The target is an ABM domain-containing protein from bacteria.

Target sequence: MEHKVFVYVWEFIVKRAKQKDFEKAYGPQGEWVKLFSQGKGYLGTELHQDQVNPRRYITIDYWRSRQDRDTFRSTFAHEFQRLDALCESFTVQEKFLGDFDCFTNRLPSCQ

Starting nanobody, numbered sequentially: QVQLQESGGGLVQPGGSLRLSCAASGRVENIYKMSWFRQAPGKEREFVAVATKLGGLTFYADSVQGRFTVSRDDAKNTVYLQMNSLKPEDTAVYYCAIRQGNSSGIFPQYWGQGTQVTVSA

All structures, gains, losses and neutral effects here are computed, not measured.

Does K33R/L54Y/S104L improve predicted affinity? The binder's Lys33 forms salt bridges with target Asp84 and Glu88, Leu54 rests against target Ala77, His78 and Gln81, and Ser104 only grazes the surface.

Result: No, predicted affinity drops sharply. No reliable pose emerges, and the three swaps cannot be judged separately.

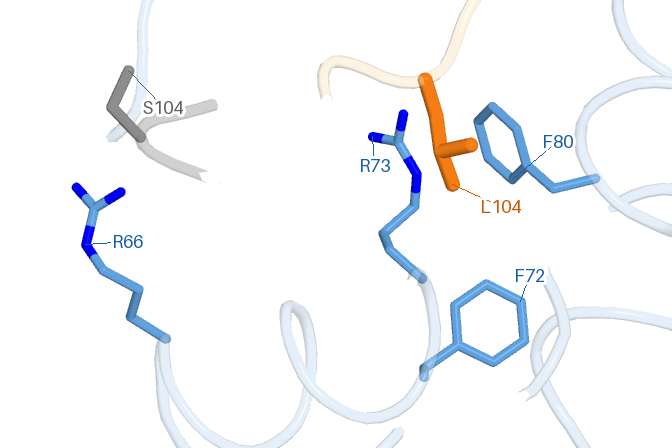
S104L overlaid on the earlier pose near Arg66, Phe72, Arg73 and Phe80, with the old side chain gray, the new orange and target residues blue. In every panel, a dashed line is a polar contact in that particular model; the text goes by what most predictions agree on, which may be fewer bonds.

Is the L57D mutant predicted to improve on the best design so far? Leu57, in CDR2, lies against target Arg82.

Result: Yes, a predicted improvement, and it is kept. Asp57 adds a salt bridge to Arg82 and a hydrogen bond to target His78, so complementary charge probably helps.

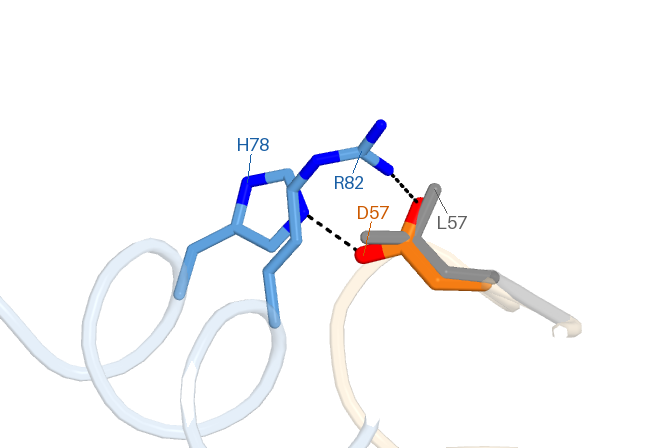
L57D beside target His78 and Arg82.

Is L54S a gain or a loss? Leu54 covers target Ala77, His78 and Gln81, and its backbone hydrogen-bonds to Gln81.

Result: A large predicted loss. Ser54 holds no lasting contact, and the binder's Tyr32 leaves target Phe80. Serine is probably too small and polar to cover this helical patch.

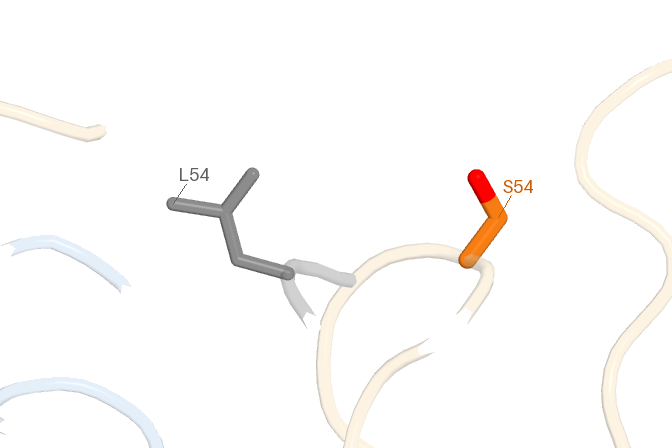
L54S, with the old binder overlaid on the new pose.

Is K33N/G55A/N102D likely to strengthen binding? Lys33 now pairs with target Asp84, Glu88 and Glu94, while Gly55 and Asn102 brush target His78 and Arg73, respectively.

Result: No, it probably weakens binding greatly, and the model finds no dependable pose. Losing lysine's charge is a plausible cause, though not isolated.

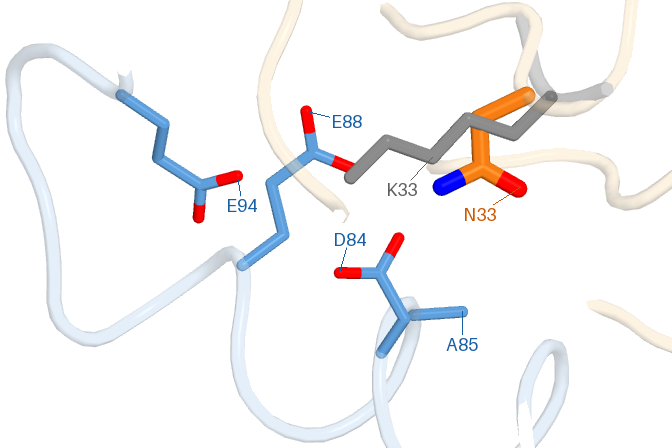
K33N overlaid on the earlier pose near target Asp84, Glu88 and Glu94.

Does K33T improve affinity? It replaces only the CDR1 lysine that bridges those three target acids.

Result: No, computed affinity falls steeply, with no trustworthy pose. Short, neutral threonine presumably can neither reach nor balance the acidic cluster.

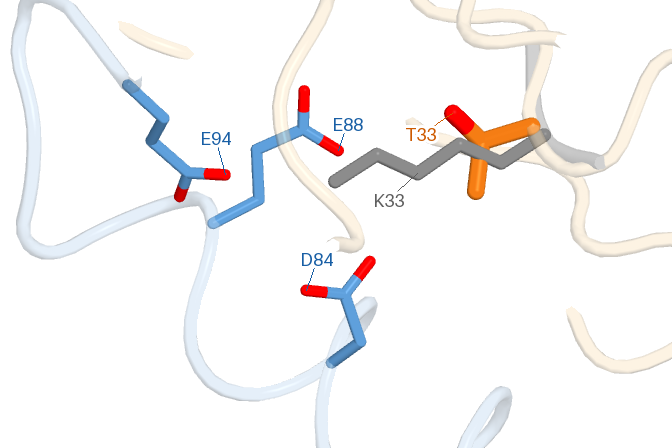
K33T overlaid on the earlier pose near target Asp84, Glu88 and Glu94.

Does L54N/G55Q/F107V beat the best design so far? Leu54 and Gly55 sit by target His78, and Phe107, in CDR3, leans on target Trp10 and Arg73.

Result: No, a long predicted step backward. Asn54 hydrogen-bonds to His78 and Gln81 but loses Ala77, while Gln55 and Val107 make no stable contact. The polar bonds apparently cannot repay the lost packing.

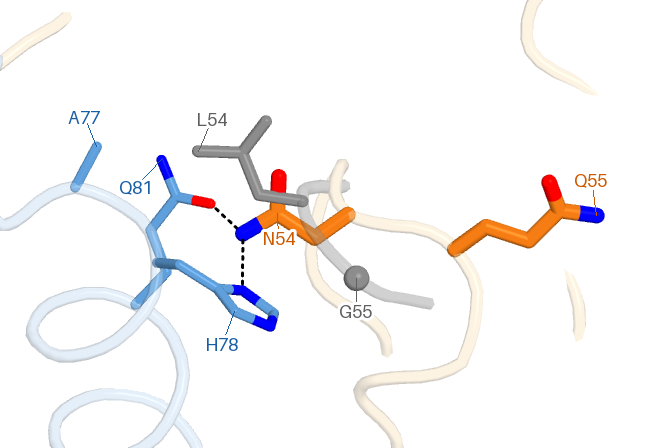
L54N/G55Q beside target Ala77, His78 and Gln81.

Is I106R/F107D a gain or a loss? Ile106 touches target Phe96, and Phe107 touches target Trp10 and Arg73.

Result: A predicted gain, and both swaps stay. Arg106 retains Phe96 and pairs with target Asp99, despite approaching the positive Arg66. Asp107 retains Trp10 and pairs with Arg73. Either new salt bridge may contribute.

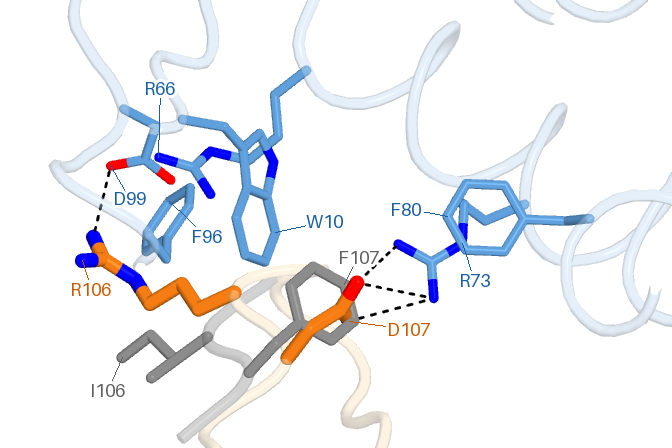
I106R/F107D among target Trp10, Arg66, Arg73, Phe96 and Asp99.

Is G101F/N102D/D107P likely to strengthen binding? Gly101 and Asn102 have no persistent contacts, while Asp107 meets target Trp10 and Arg73.

Result: Yes, likely, and all three carry forward. Phe101 lies against target Arg73 and Phe80, Pro107 meets Trp10 and Phe96, and Asp102 remains free. The backbones of binder Lys53 and Gly105 gain hydrogen bonds to Gln81 and Arg73, respectively. Together, these contacts seem to outweigh the lost salt bridge.

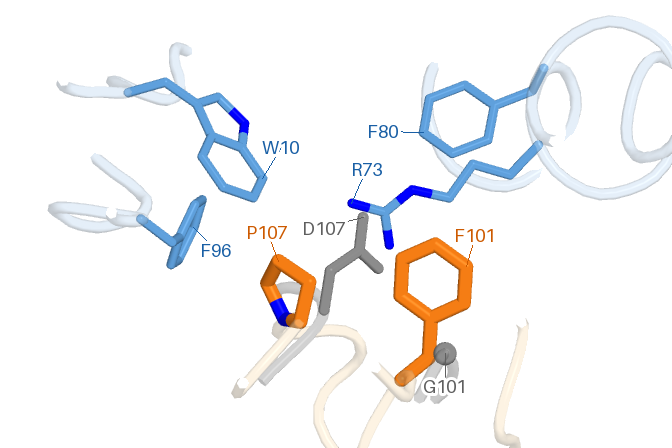
D107P/G101F among target Trp10, Arg73, Phe80 and Phe96.

Does R99M/R106I/P107F improve affinity? The binder's Arg99 touches target Trp10 and hydrogen-bonds to the Glu94 backbone. Arg106 and Pro107 both touch target Phe96.

Result: No, predicted affinity drops sharply. Phe107 packs broadly, but Met99 disengages, Ile106 scarcely reaches Phe96, and both recently gained backbone bonds vanish. Losing either arginine may matter.

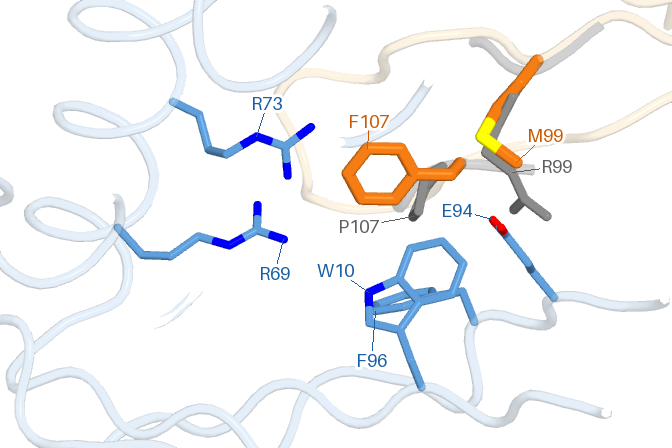
P107F/R99M near target Trp10, Arg73, Glu94 and Phe96.

Is Y32D an improvement on the best design so far? Tyr32, in CDR1, rests on target Phe80 and Gln81.

Result: No, a major predicted setback. Asp32 pairs with target Arg73 and hydrogen-bonds to Gln81 but abandons Phe80, while neighboring Lys33 loses target Glu94. Aromatic packing appears worth more here than the new charge pair.

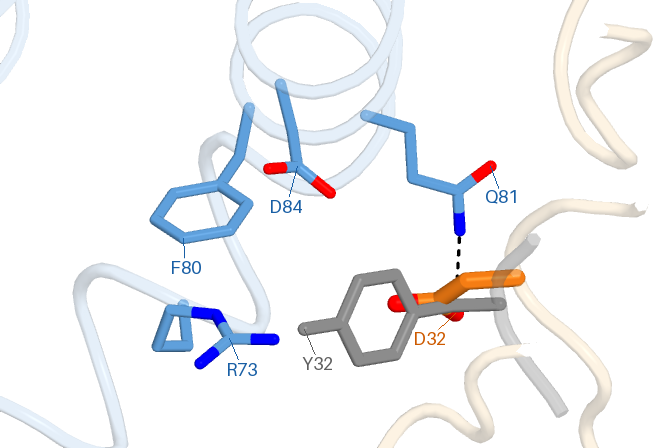
Y32D near target Arg73, Phe80, Gln81 and Asp84.

Is K33Y/F59W/P107E a gain or a loss? Lys33 engages the target's acidic cluster, Phe59 covers target Arg82, Ala85 and Leu86, and Pro107 meets Trp10 and Phe96.

Result: A heavy predicted loss. Tyr33 trades salt bridges for hydrogen bonds, and Trp59 loses Ala85. Glu107 pairs with target Arg73 but nears the like-charged Asp84. Any of these could hurt.

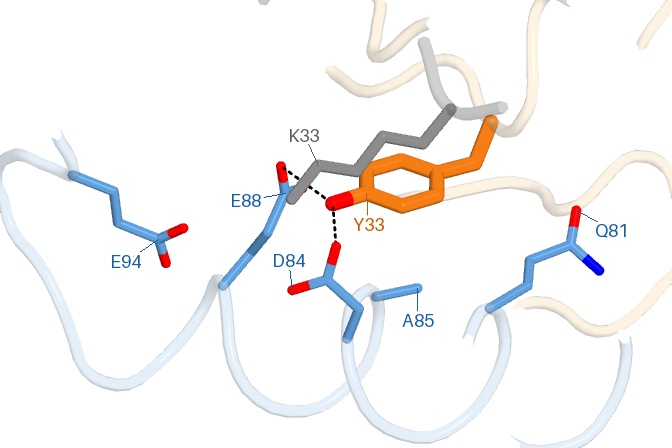
K33Y near target Asp84, Ala85, Glu88 and Glu94.

Is K53W/L54I/P108G likely to strengthen binding? Lys53 bonds to target Gln81 through its backbone, Leu54 covers Ala77, His78 and Gln81, and Pro108 has no regular contact.

Result: No, it probably weakens binding. Trp53 keeps the backbone bond, but Ile54 misses Ala77 and Lys33 loses Glu94. Leucine's shape may fit better, or Gly108 may loosen CDR3.

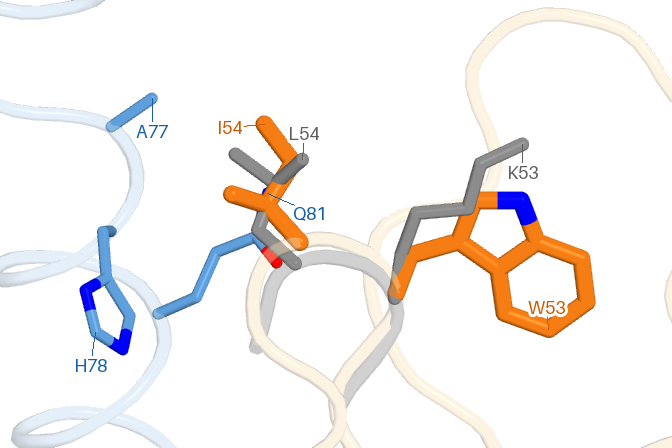
L54I/K53W beside target Ala77, His78 and Gln81.

Does K53R/F59W/R99L improve affinity? Lys53 bonds to target Gln81, Phe59 covers Arg82, Ala85 and Leu86, and Arg99 engages Trp10 and Glu94.

Result: No, computed affinity plunges, and the pose is uncertain. Trp59 and the removal of Arg99 each appeared in an earlier poor mutant, but neither is tested alone.

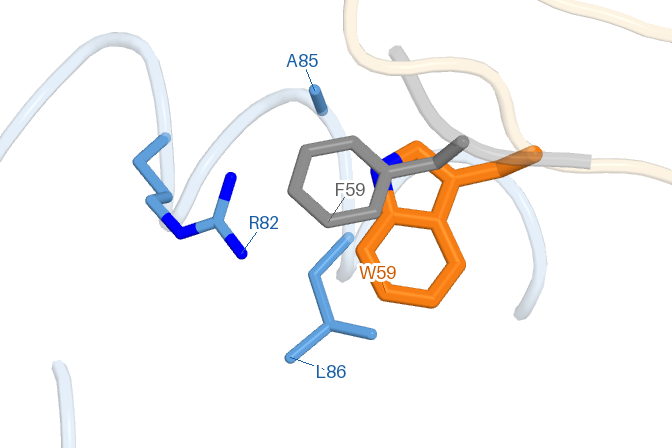
F59W near target Arg82, Ala85 and Leu86.

Does G105H improve on the best design so far? The Gly105 backbone, in CDR3, hydrogen-bonds to target Arg73.

Result: No, a large predicted step back. His105 bonds to target Arg66 instead, and Lys53 loses its bond to Gln81. The loop may need glycine's small size or backbone freedom.

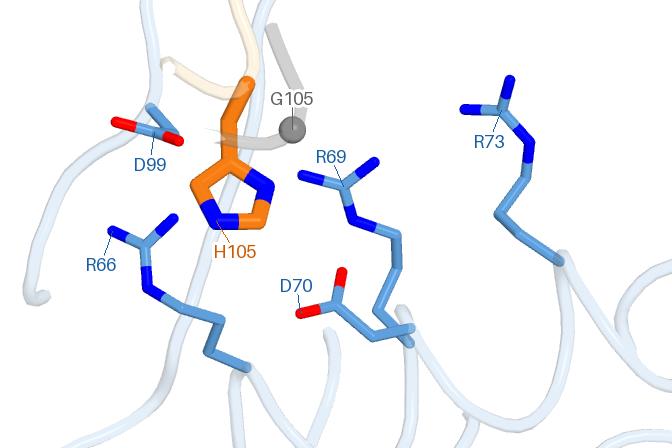
G105H near target Arg66, Arg69, Arg73 and Asp99.

Is Y32V/R99H/S104D a gain or a loss? Tyr32 touches target Phe80 and Gln81, Arg99 engages Trp10 and Glu94, and Ser104 skims Arg66.

Result: A large predicted loss. Val32 keeps only Gln81, and His99 merely grazes target Glu88. A backbone bond from Asp104 to Arg66 apparently cannot compensate for the shorter side chains.

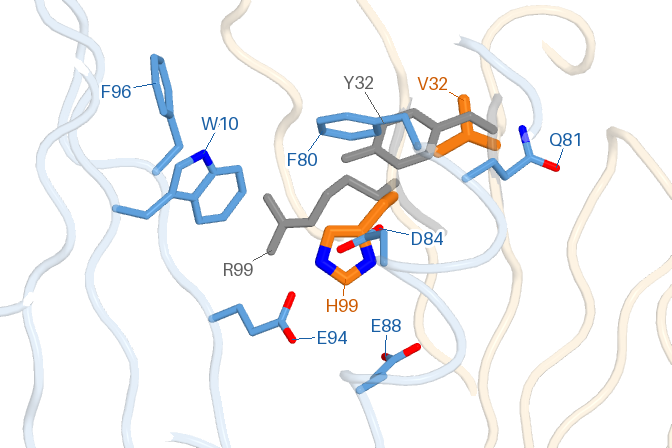
Y32V/R99H near target Trp10, Phe80, Gln81, Glu88 and Glu94.

Is D57L/S103P/P108G likely to strengthen binding? Asp57 pairs with target Arg82, while Ser103 and Pro108 make no sustained contact.

Result: No, it probably weakens binding. Leu57 still touches Arg82 but cannot form the salt bridge. This agrees with the L57D mutant, although the CDR3 swaps may contribute.

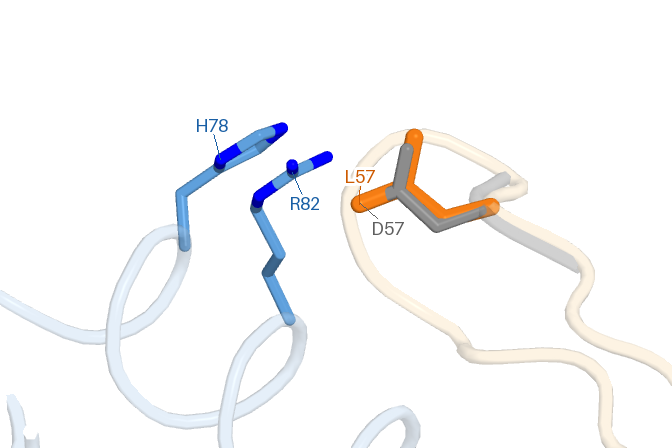
D57L beside target His78 and Arg82.

Does G55S improve affinity? Gly55, in CDR2, makes only glancing contact with target His78.

Result: No, predicted affinity is about steady, and the swap is not kept. Ser55 adds a hydrogen bond to His78, which perhaps just replaces bonds to water.

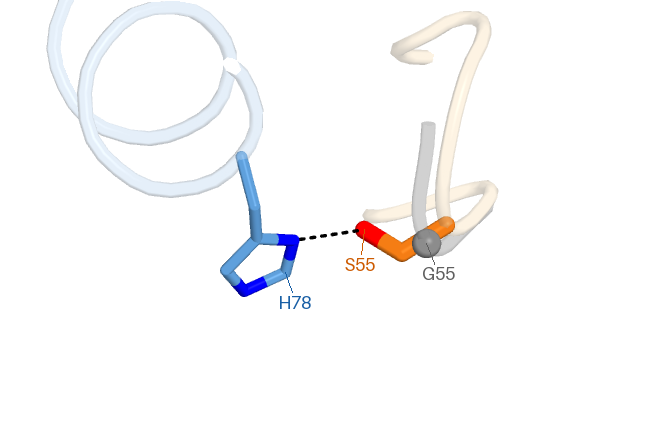
G55S beside target His78.

Is T52I/G105S an improvement on the best design so far? Thr52 lies against target Gln81, and the Gly105 backbone bonds to target Arg73.

Result: No, it is predicted to be far worse. Ile52 extends to target Arg82 and Ala85, but Ser105 loses the Arg73 bond, and Tyr32 and Lys33 shed contacts. As with G105H, replacing glycine may be costly, though Ile52 could also shift the fit.

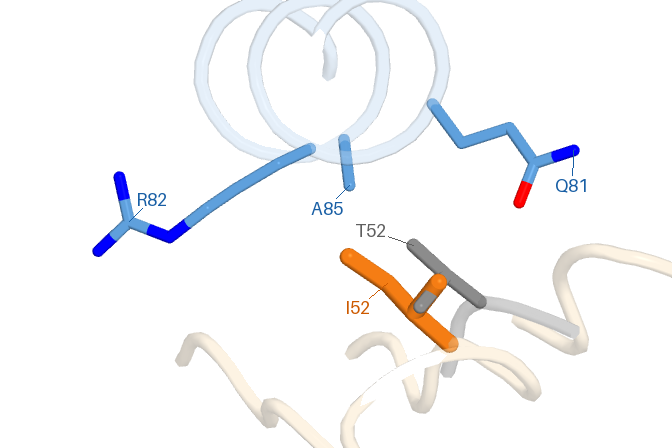
T52I beside target Gln81, Arg82 and Ala85.

Is T52D/F59D a gain or a loss? Thr52 touches target Gln81, and Phe59 covers Arg82, Ala85 and Leu86.

Result: A severe predicted loss, without a credible pose. Two carboxylates probably suit this partly nonpolar helix face poorly, even with Arg82 nearby.

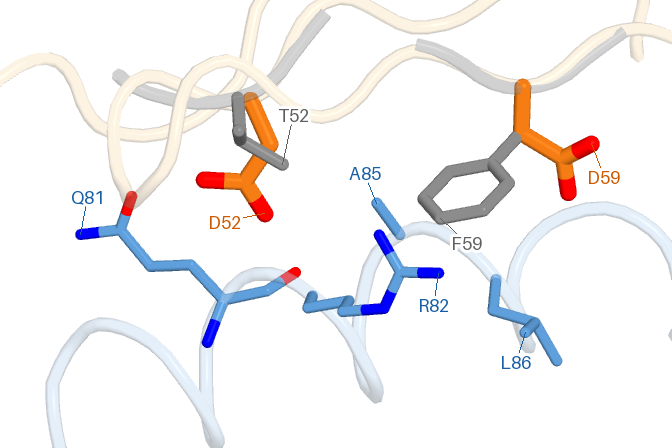
F59D/T52D overlaid on the earlier pose near target Gln81, Arg82, Ala85 and Leu86.

The best design overall carries L57D/G101F/N102D/I106R/F107P. It is predicted to bind far better than the start, with a confidently modelled interface.

Final sequence: QVQLQESGGGLVQPGGSLRLSCAASGRVENIYKMSWFRQAPGKEREFVAVATKLGGDTFYADSVQGRFTVSRDDAKNTVYLQMNSLKPEDTAVYYCAIRQFDSSGRPPQYWGQGTQVTVSA

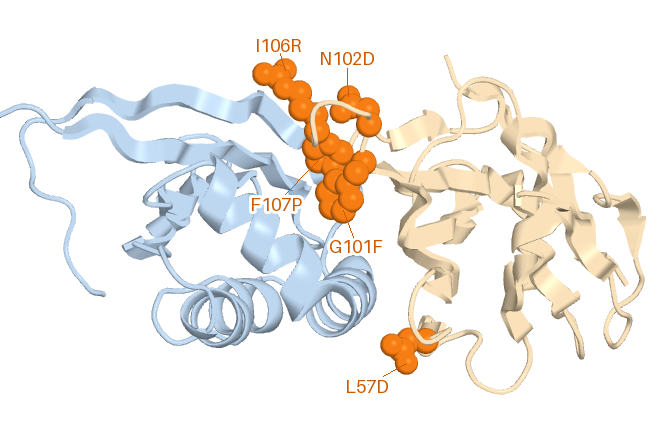
The final complex, with the target pale blue, the binder pale orange and changed side chains as orange spheres.

Along the target's helical face, the predictions favor lysine at binder position 33 for Asp84, Glu88 and nearby Glu94, and aspartate at 57 for Arg82. They favor an aromatic ring at 32 against Phe80 and leucine at 54 over Ala77, His78 and Gln81. Phe59 on Ala85 and Leu86 also seems worth keeping, though it is never swapped alone.

In CDR3, they favor glycine at 105 for its backbone bond to target Arg73. With support only from combined swaps, they also favor Arg99 and Pro107 on Trp10, Phe101 on Arg73 and Phe80, and Arg106 on Phe96.

The predictions argue against removing the charge at 33, putting small polar residues at 32 or 54, and adding a side chain at 105. A new hydrogen bond or salt bridge looks most useful when the existing packing survives.